Side-chain substitutions in a minibinder against HPr

The target is the phosphocarrier protein HPr from Anaerococcus.

Target sequence: MYEQKVTLTNEIGLHARPASIFIRAAVKFPCDITVEKNGRSYNAKSIMSVLSMSASNGDELIIRASGDSEEEAVKSLVEVIENKINNQ

Starting binder sequence: HLSPEEAEARKRELEERLDRLAPRFYRLQRRLRWYERNAPDSGVGQRIMARLERQMRRIAAQMRAILRAIEAIEAQQ

Computed backbone of the complex, before any changes:
């Protein structure tokens, strides 16, 4: 298992298009991937789960992966948040 | 068979559809949360919550189909 923290700083948070970007990146990896917000875990590959998380500007997220390519998956998703989503 | 320009235009259309669906999902979620706080144990409340959850799942399925369509376009590029 590998995990890394990241903070959302984009104005609208992890909604609609940012959620789409995030999920599309997550599904490329074979491992199990979850996002933790405020002590609750959400499936990073499920649009219903990600939207239900309702992550907003300022929320600290923990990206966790377990299985094949777990470290690469976590680092890739953190990069997606920092470089593609937070610039929104 | 899409050109790069056509692929980008199609992806923008699909993303606009996601943008229209998301507010509907969140309106249902706000209603569901209200019942969870205010009427969690009533039989009527439980039935309403079940209906709201089914509606949310249907919207999520539509959004997932859109995501798959975007992925397919990207795979062709």
């Amino acid at each position: 298992m590998y995990e890394q923290k990241v903070t959302l700083t984009n104005e609208i948070g992890l909604h609609a298009r940012p959620a789409s970007i995030f999920i599309r990146a997550a599904v490329k990896f074979p491992c199990d991937i979850t996002v933790e917000k405020n002590g609750r875990s959400y499936n990073a590959k499920s649009i219903m789960s990600v939207l239900s998380m309702s992550a907003s500007n300022g929320d600290e997220l923990i990206i966790r992966a377990s299985g094949d390519s777990e470290e690469e998956a976590v680092k890739s998703l953190v990069e997606v948040i920092e470089n593609k989503i937070n610039n929104q | 068979h899409l050109s790069p320009e056509e692929a980008e235009a199609r992806k923008r259309e699909l993303e606009e559809r996601l943008d229209r669906l998301a507010p509907r999902f969140y309106r249902l979620q706000r209603r569901l949360r209200w019942y969870e706080r205010n009427a969690p144990d009533s039989g009527v409340g439980q039935r309403i919550m079940a209906r709201l959850e089914r509606q949310m799942r249907r919207i999520a399925a539509q959004m997932r189909a859109i995501l798959r369509a975007i992925e397919a376009i990207e795979a062709q590029q």

All structures and binding outcomes described here come from computation rather than experiment.

1. Versus the starting design, which is the first template, Tyr26Asn with Leu67Ser is predicted to bind worse. In the template, Tyr26 lies against HPr His15 and Leu51 and hydrogen-bonds to the latter's backbone, while Leu67 meets HPr Ser20, Ile23 and Ile47. The variant cannot be placed reliably. Smaller polar residues probably sacrifice nonpolar contact on both binder helices, though their effects cannot be separated.

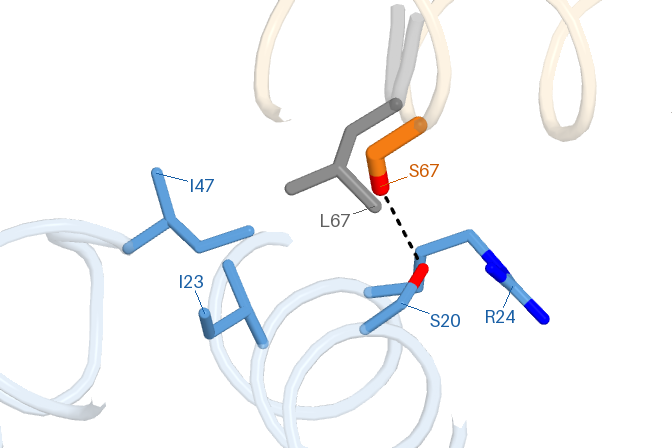
Leu67Ser beside HPr Ser20, Ile23, Arg24 and Ile47, with the old side chain gray, the new one orange and target residues blue. In every panel, a dashed line is a polar contact in that particular model; the text follows the consensus of the predictions, so the two can differ.

2. For Glu15Trp, predicted binding improves greatly relative to the template. On the first helix, Glu15 touches HPr Arg17 and forms a salt bridge with HPr Arg24. Tryptophan gives up that bridge but spans HPr Arg17 and Ser20, suggesting that a broad ring suits this surface better than a charge. Binder Leu18, Met56 and Arg64 also gain contacts, while Ile70 loses its packing. This variant becomes the template.

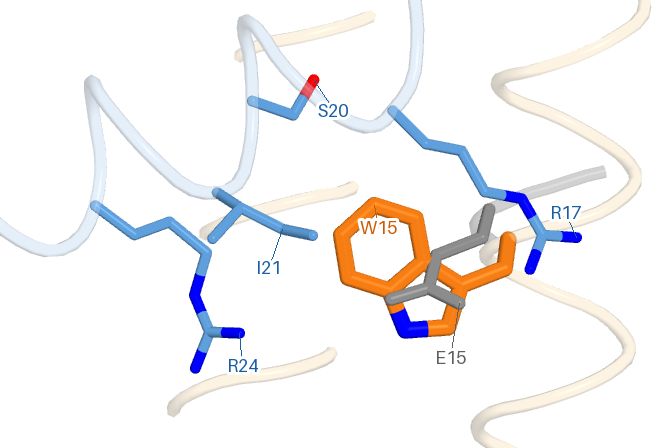
Glu15Trp with HPr Arg17, Ser20, Ile21 and Arg24.

3. Modelled engagement of the target by the Leu18Tyr and Glu71Thr variant intensifies greatly. Leu18 touches only HPr Ala16, whereas tyrosine hydrogen-bonds to that residue's backbone and also reaches HPr Arg17, Ser20 and Ile47. On the second helix, Thr71 replaces a salt bridge to HPr Arg24 with a hydrogen bond. The wider aromatic footprint may contribute, but neither substitution is tested alone. Both are carried into the template.

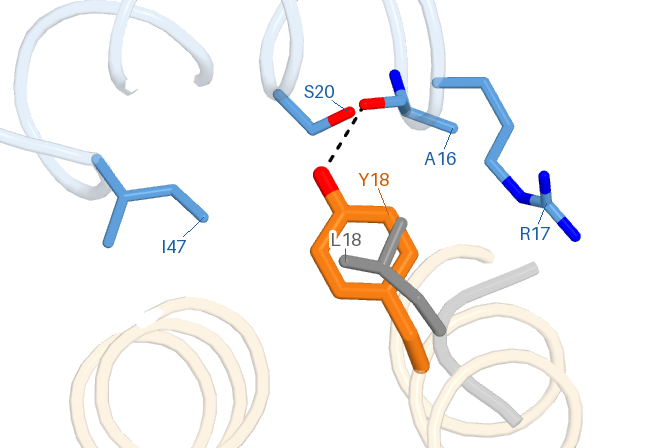
Leu18Tyr with HPr Ala16, Arg17, Ser20 and Ile47.

4. Combining Gln29Tyr and Glu74Asp seems to hurt predicted binding severely. Gln29 normally hydrogen-bonds to HPr Ser54 and the backbone of HPr Ser52, and Glu74 pairs with HPr Arg24. No dependable arrangement emerges for the variant. Tyrosine may be too bulky for this polar site, or aspartate too short for the bridge.

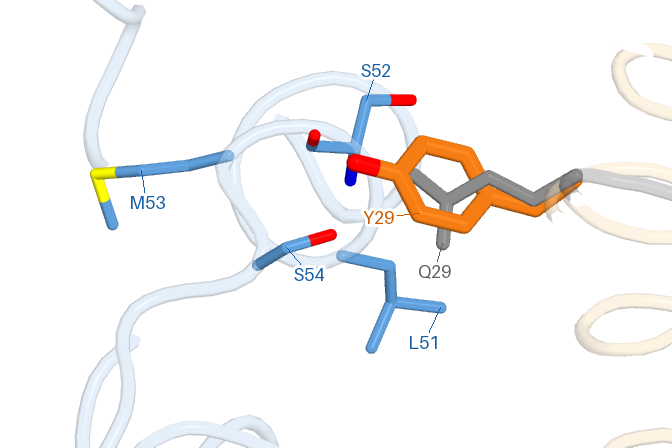
Gln29Tyr, overlaid on the template's pose, with HPr Leu51, Ser52, Met53 and Ser54.

5. Our model suggests that Arg64Leu with Leu67Phe hinders recognition of the target. Leu64 settles against HPr Ile47, which arginine only grazes, and Phe67 adds HPr Ile21 to its neighbours, HPr Ser20 and Arg24. However, binder Tyr18 and Met63 lose HPr Ile47, and Arg33 loses its hydrogen bond to HPr Ser54. The new contacts may displace more useful ones.

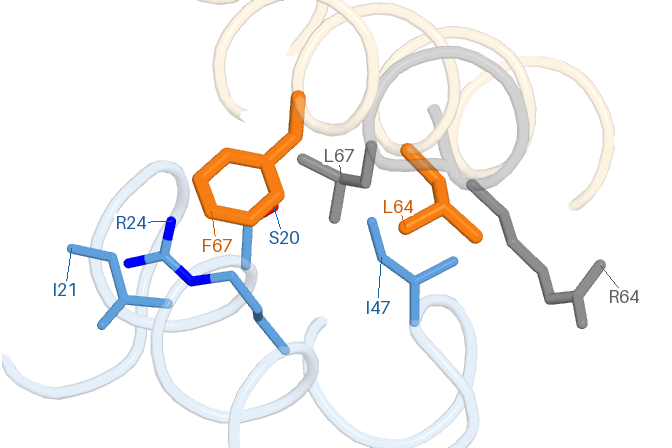
Leu67Phe and Arg64Leu with HPr Ser20, Ile21, Arg24 and Ile47.

6. Versus the template, Trp15Gln is expected to bind worse. Glutamine retains HPr Arg17 but misses HPr Ser20, and binder Tyr18 loses its own contact with that arginine. Tryptophan may therefore both cover the target and support its neighbour.

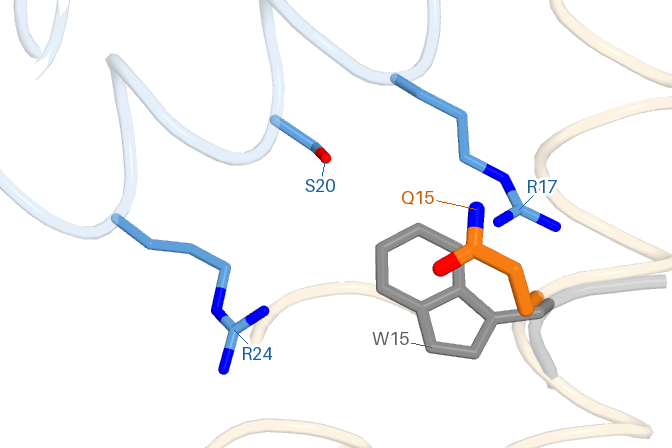
Trp15Gln with HPr Arg17, Ser20 and Arg24.

7. For Ala60Glu, computed binding deteriorates sharply relative to the template. Alanine sits against HPr Met48, and glutamate extends to HPr Ile47 as well. Pressing a carboxylate against these hydrophobic residues is probably costly because it must shed water. Binder Tyr18 also loses HPr Ile47, and Arg33 its bond to HPr Ser54.

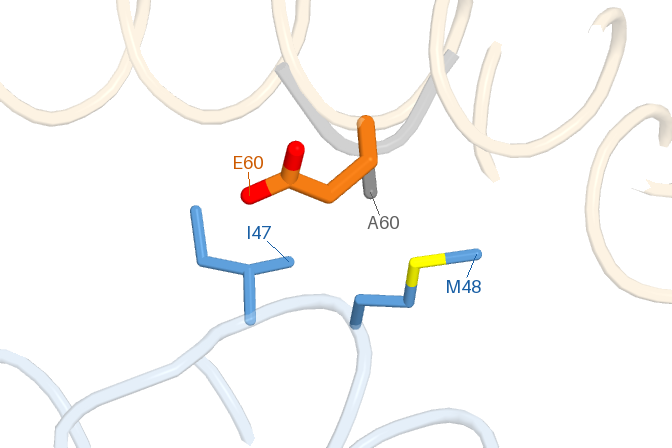
Ala60Glu with HPr Ile47 and Met48.

8. Predicted engagement by the Tyr18Met and Ile70Arg variant wanes sharply, and its placement is uncertain. Methionine lacks the ring and hydroxyl that tyrosine presents around HPr Ala16. Ile70 only brushes HPr Arg24, but an arginine there could bring like charges together. Either substitution might be responsible.

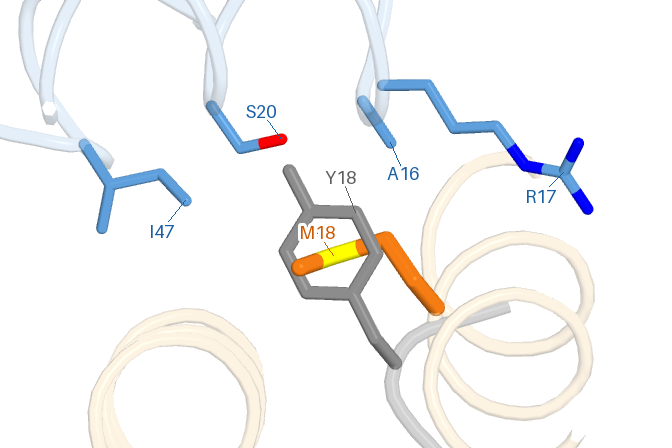
Tyr18Met with HPr Ala16, Arg17, Ser20 and Ile47.

9. The Trp15Phe substitution seems to hurt modelled binding. Like glutamine, phenylalanine keeps HPr Arg17 and loses HPr Ser20. Aromatic character alone appears insufficient, and the reach of the larger indole ring probably matters.

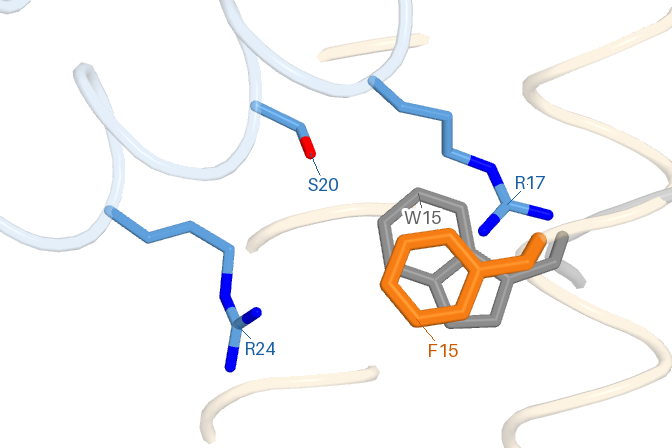
Trp15Phe with HPr Arg17, Ser20 and Arg24.

10. Our model suggests that Glu74His strongly hinders recognition. The salt bridge to HPr Arg24 disappears, and histidine rests against HPr Lys28. The binder shifts, moving Trp15 from HPr Arg17 and Ser20 to HPr Arg24 and Val27 and breaking the bond from Tyr18 to the target backbone. Binder Asp19 now pairs with HPr Arg24, apparently without compensating. Glu74 may thus hold the interface in register.

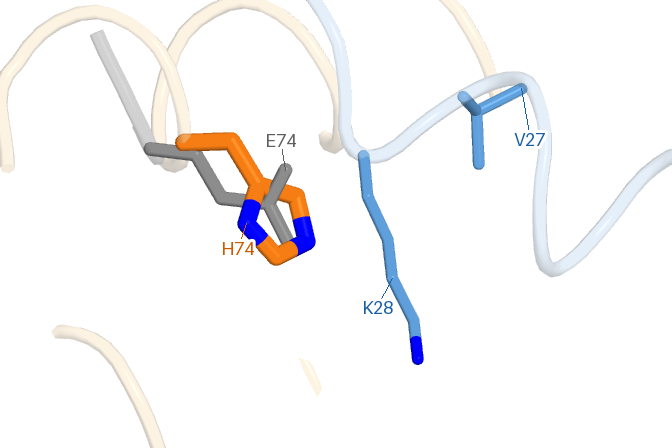
Glu74His, with the template overlaid on the new pose, near HPr Val27 and Lys28.

11. Versus the template, Trp15Leu with Tyr26Phe is predicted to bind far worse. Leucine offers less surface to HPr Arg17 and Ser20, and phenylalanine cannot make the hydrogen bond that Tyr26 now directs to the HPr Ala16 backbone. With no trustworthy structure for the variant, this step alone cannot apportion the loss.

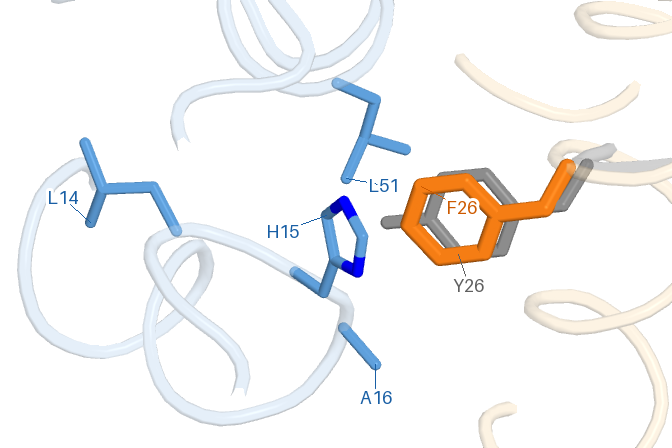
Tyr26Phe, overlaid on the template's pose, with HPr Leu14, His15, Ala16 and Leu51.

12. For Tyr26Phe with Met63Ile, predicted binding deteriorates relative to the template. Phe26 stays against HPr His15 and Leu51 without the backbone bond. Met63 spans HPr Ile47 and Leu51, whereas the shorter, branched isoleucine reaches only the former. Binder Arg64 gains contact with HPr Ile47 as Tyr18 loses it, so the hydrophobic patch may be less well fitted.

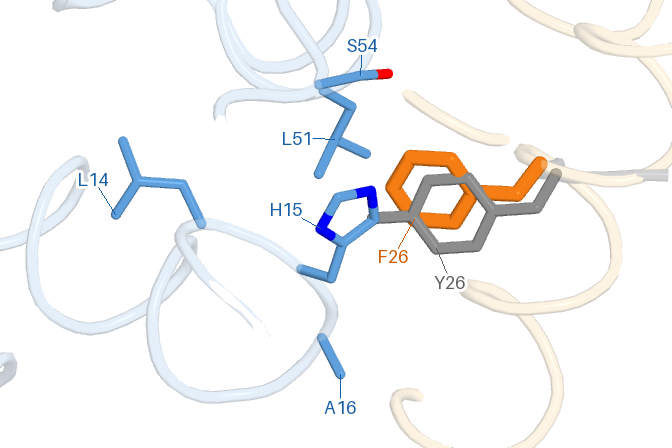
Tyr26Phe with HPr Leu14, His15, Ala16, Leu51 and Ser54.

13. Computed engagement by the Asp19Leu and Phe25Met variant falls steeply, leaving no well-defined binding geometry. Leucine cannot reproduce the salt bridge from Asp19 to HPr Arg17, and flexible methionine may cover HPr Met48 and Leu51 less well than a rigid ring. Their separate costs are unknown.

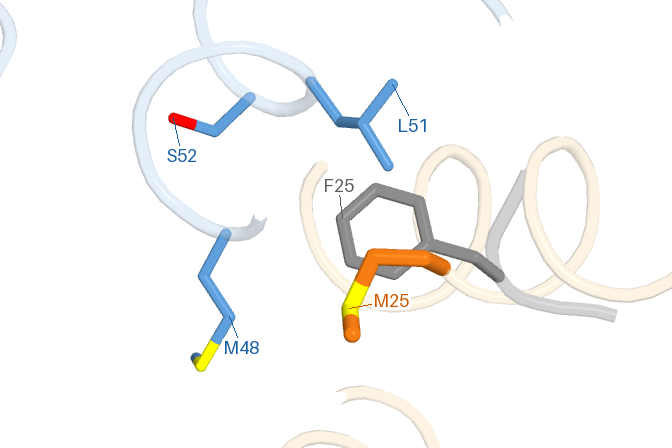
Phe25Met with HPr Met48, Leu51 and Ser52.

14. Pairing Ala22Leu with Phe25Leu seems to hurt predicted binding severely. Position 22 keeps HPr Ala16, position 25 keeps HPr Met48 and Leu51, and both add HPr Ile47. Yet the binder moves, pulling Trp15 off HPr Arg17 and Ser20 and breaking the Tyr18 hydrogen bond. Extra bulk at position 22 may prevent close approach, although the lost ring could also contribute.

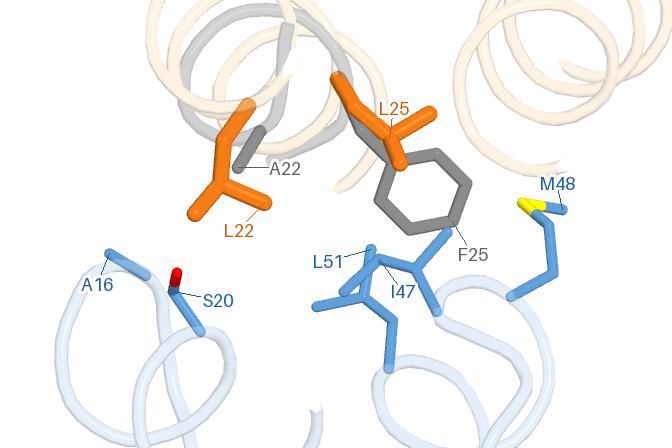
Phe25Leu and Ala22Leu, with the template overlaid on the new pose, near HPr Ala16, Ser20, Ile47, Met48 and Leu51.

15. Our model suggests that Tyr26Phe alone leaves recognition essentially unaffected, and the template keeps tyrosine. The ring still meets HPr His15 and Leu51, so the lost bond to HPr Ala16 appears dispensable. This points to Trp15Leu and Met63Ile as the likely causes of the losses in steps 11 and 12.

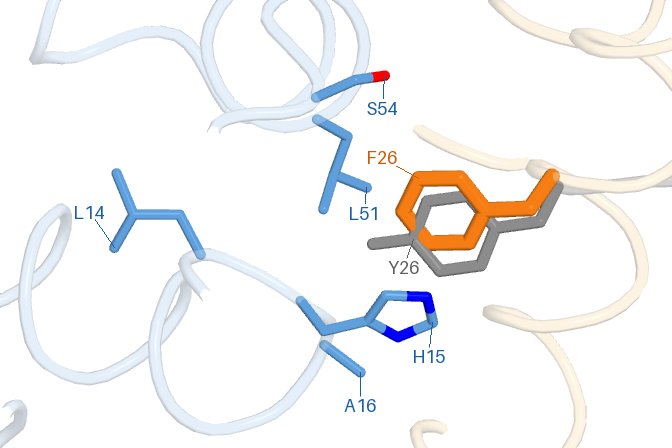
Tyr26Phe beside HPr Leu14, His15, Ala16, Leu51 and Ser54.

16. Versus the template, Trp15Ser with Arg57Gln is expected to bind worse. The binder adopts a different pose, in which Ser15 touches HPr Met48 instead of HPr Arg17 and Ser20. Arg57 had leaned on that methionine, but Gln57 finds no lasting partner. Losing either long side chain might favor the rearrangement.

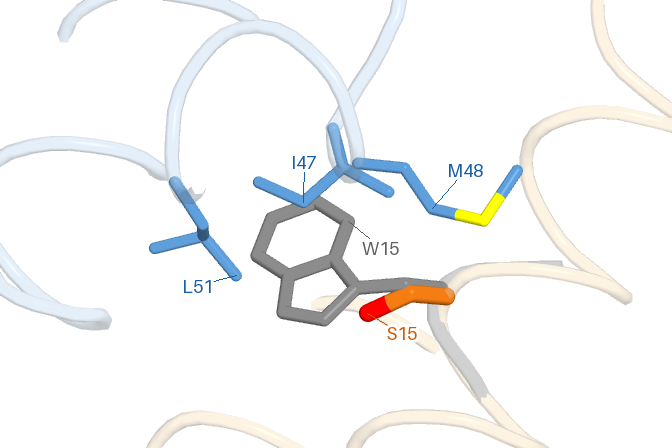
Trp15Ser, with the template overlaid on the new pose, near HPr Ile47, Met48 and Leu51.

The highest-ranked design is that of step 3, carrying Glu15Trp, Leu18Tyr and Glu71Thr. Its interface is modelled with confidence, and it is predicted to bind far better than the start.

Final binder sequence: HLSPEEAEARKRELWERYDRLAPRFYRLQRRLRWYERNAPDSGVGQRIMARLERQMRRIAAQMRAILRAITAIEAQQ

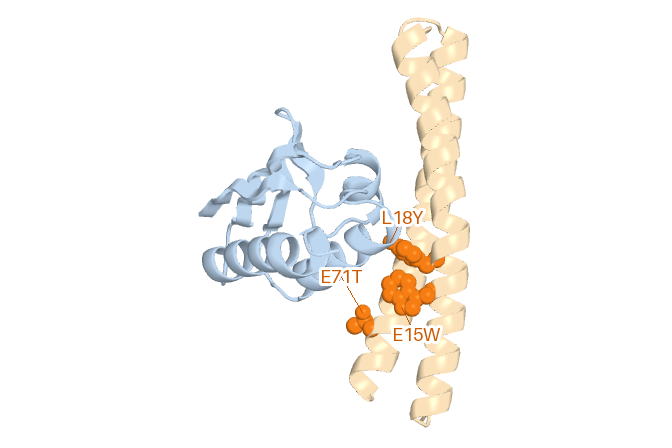
The final complex, with HPr pale blue, the binder pale orange and side chains that differ from the start as orange spheres.

The predictions favor large aromatic residues over HPr Ala16, Arg17 and Ser20, namely tryptophan at binder position 15 and, on less direct evidence, tyrosine at 18. Over the hydrophobic patch of HPr Ile47, Met48 and Leu51, they favor keeping binder Phe25, Met63 and a small Ala60, while either tyrosine or phenylalanine serves at 26. Among polar contacts, the bridge from Glu74 to HPr Arg24 has the clearest support. The case for Asp19 opposite HPr Arg17, Gln29 beside HPr Ser52 and Ser54, and indeed Phe25 rests on paired substitutions.

The predictions disfavor smaller residues at 15, a negative charge at 60 and loss of glutamate at 74, and more tentatively added bulk at 22, 29 or 67. New contacts appear to be of little value when they pull Trp15 and Tyr18 away from their partners.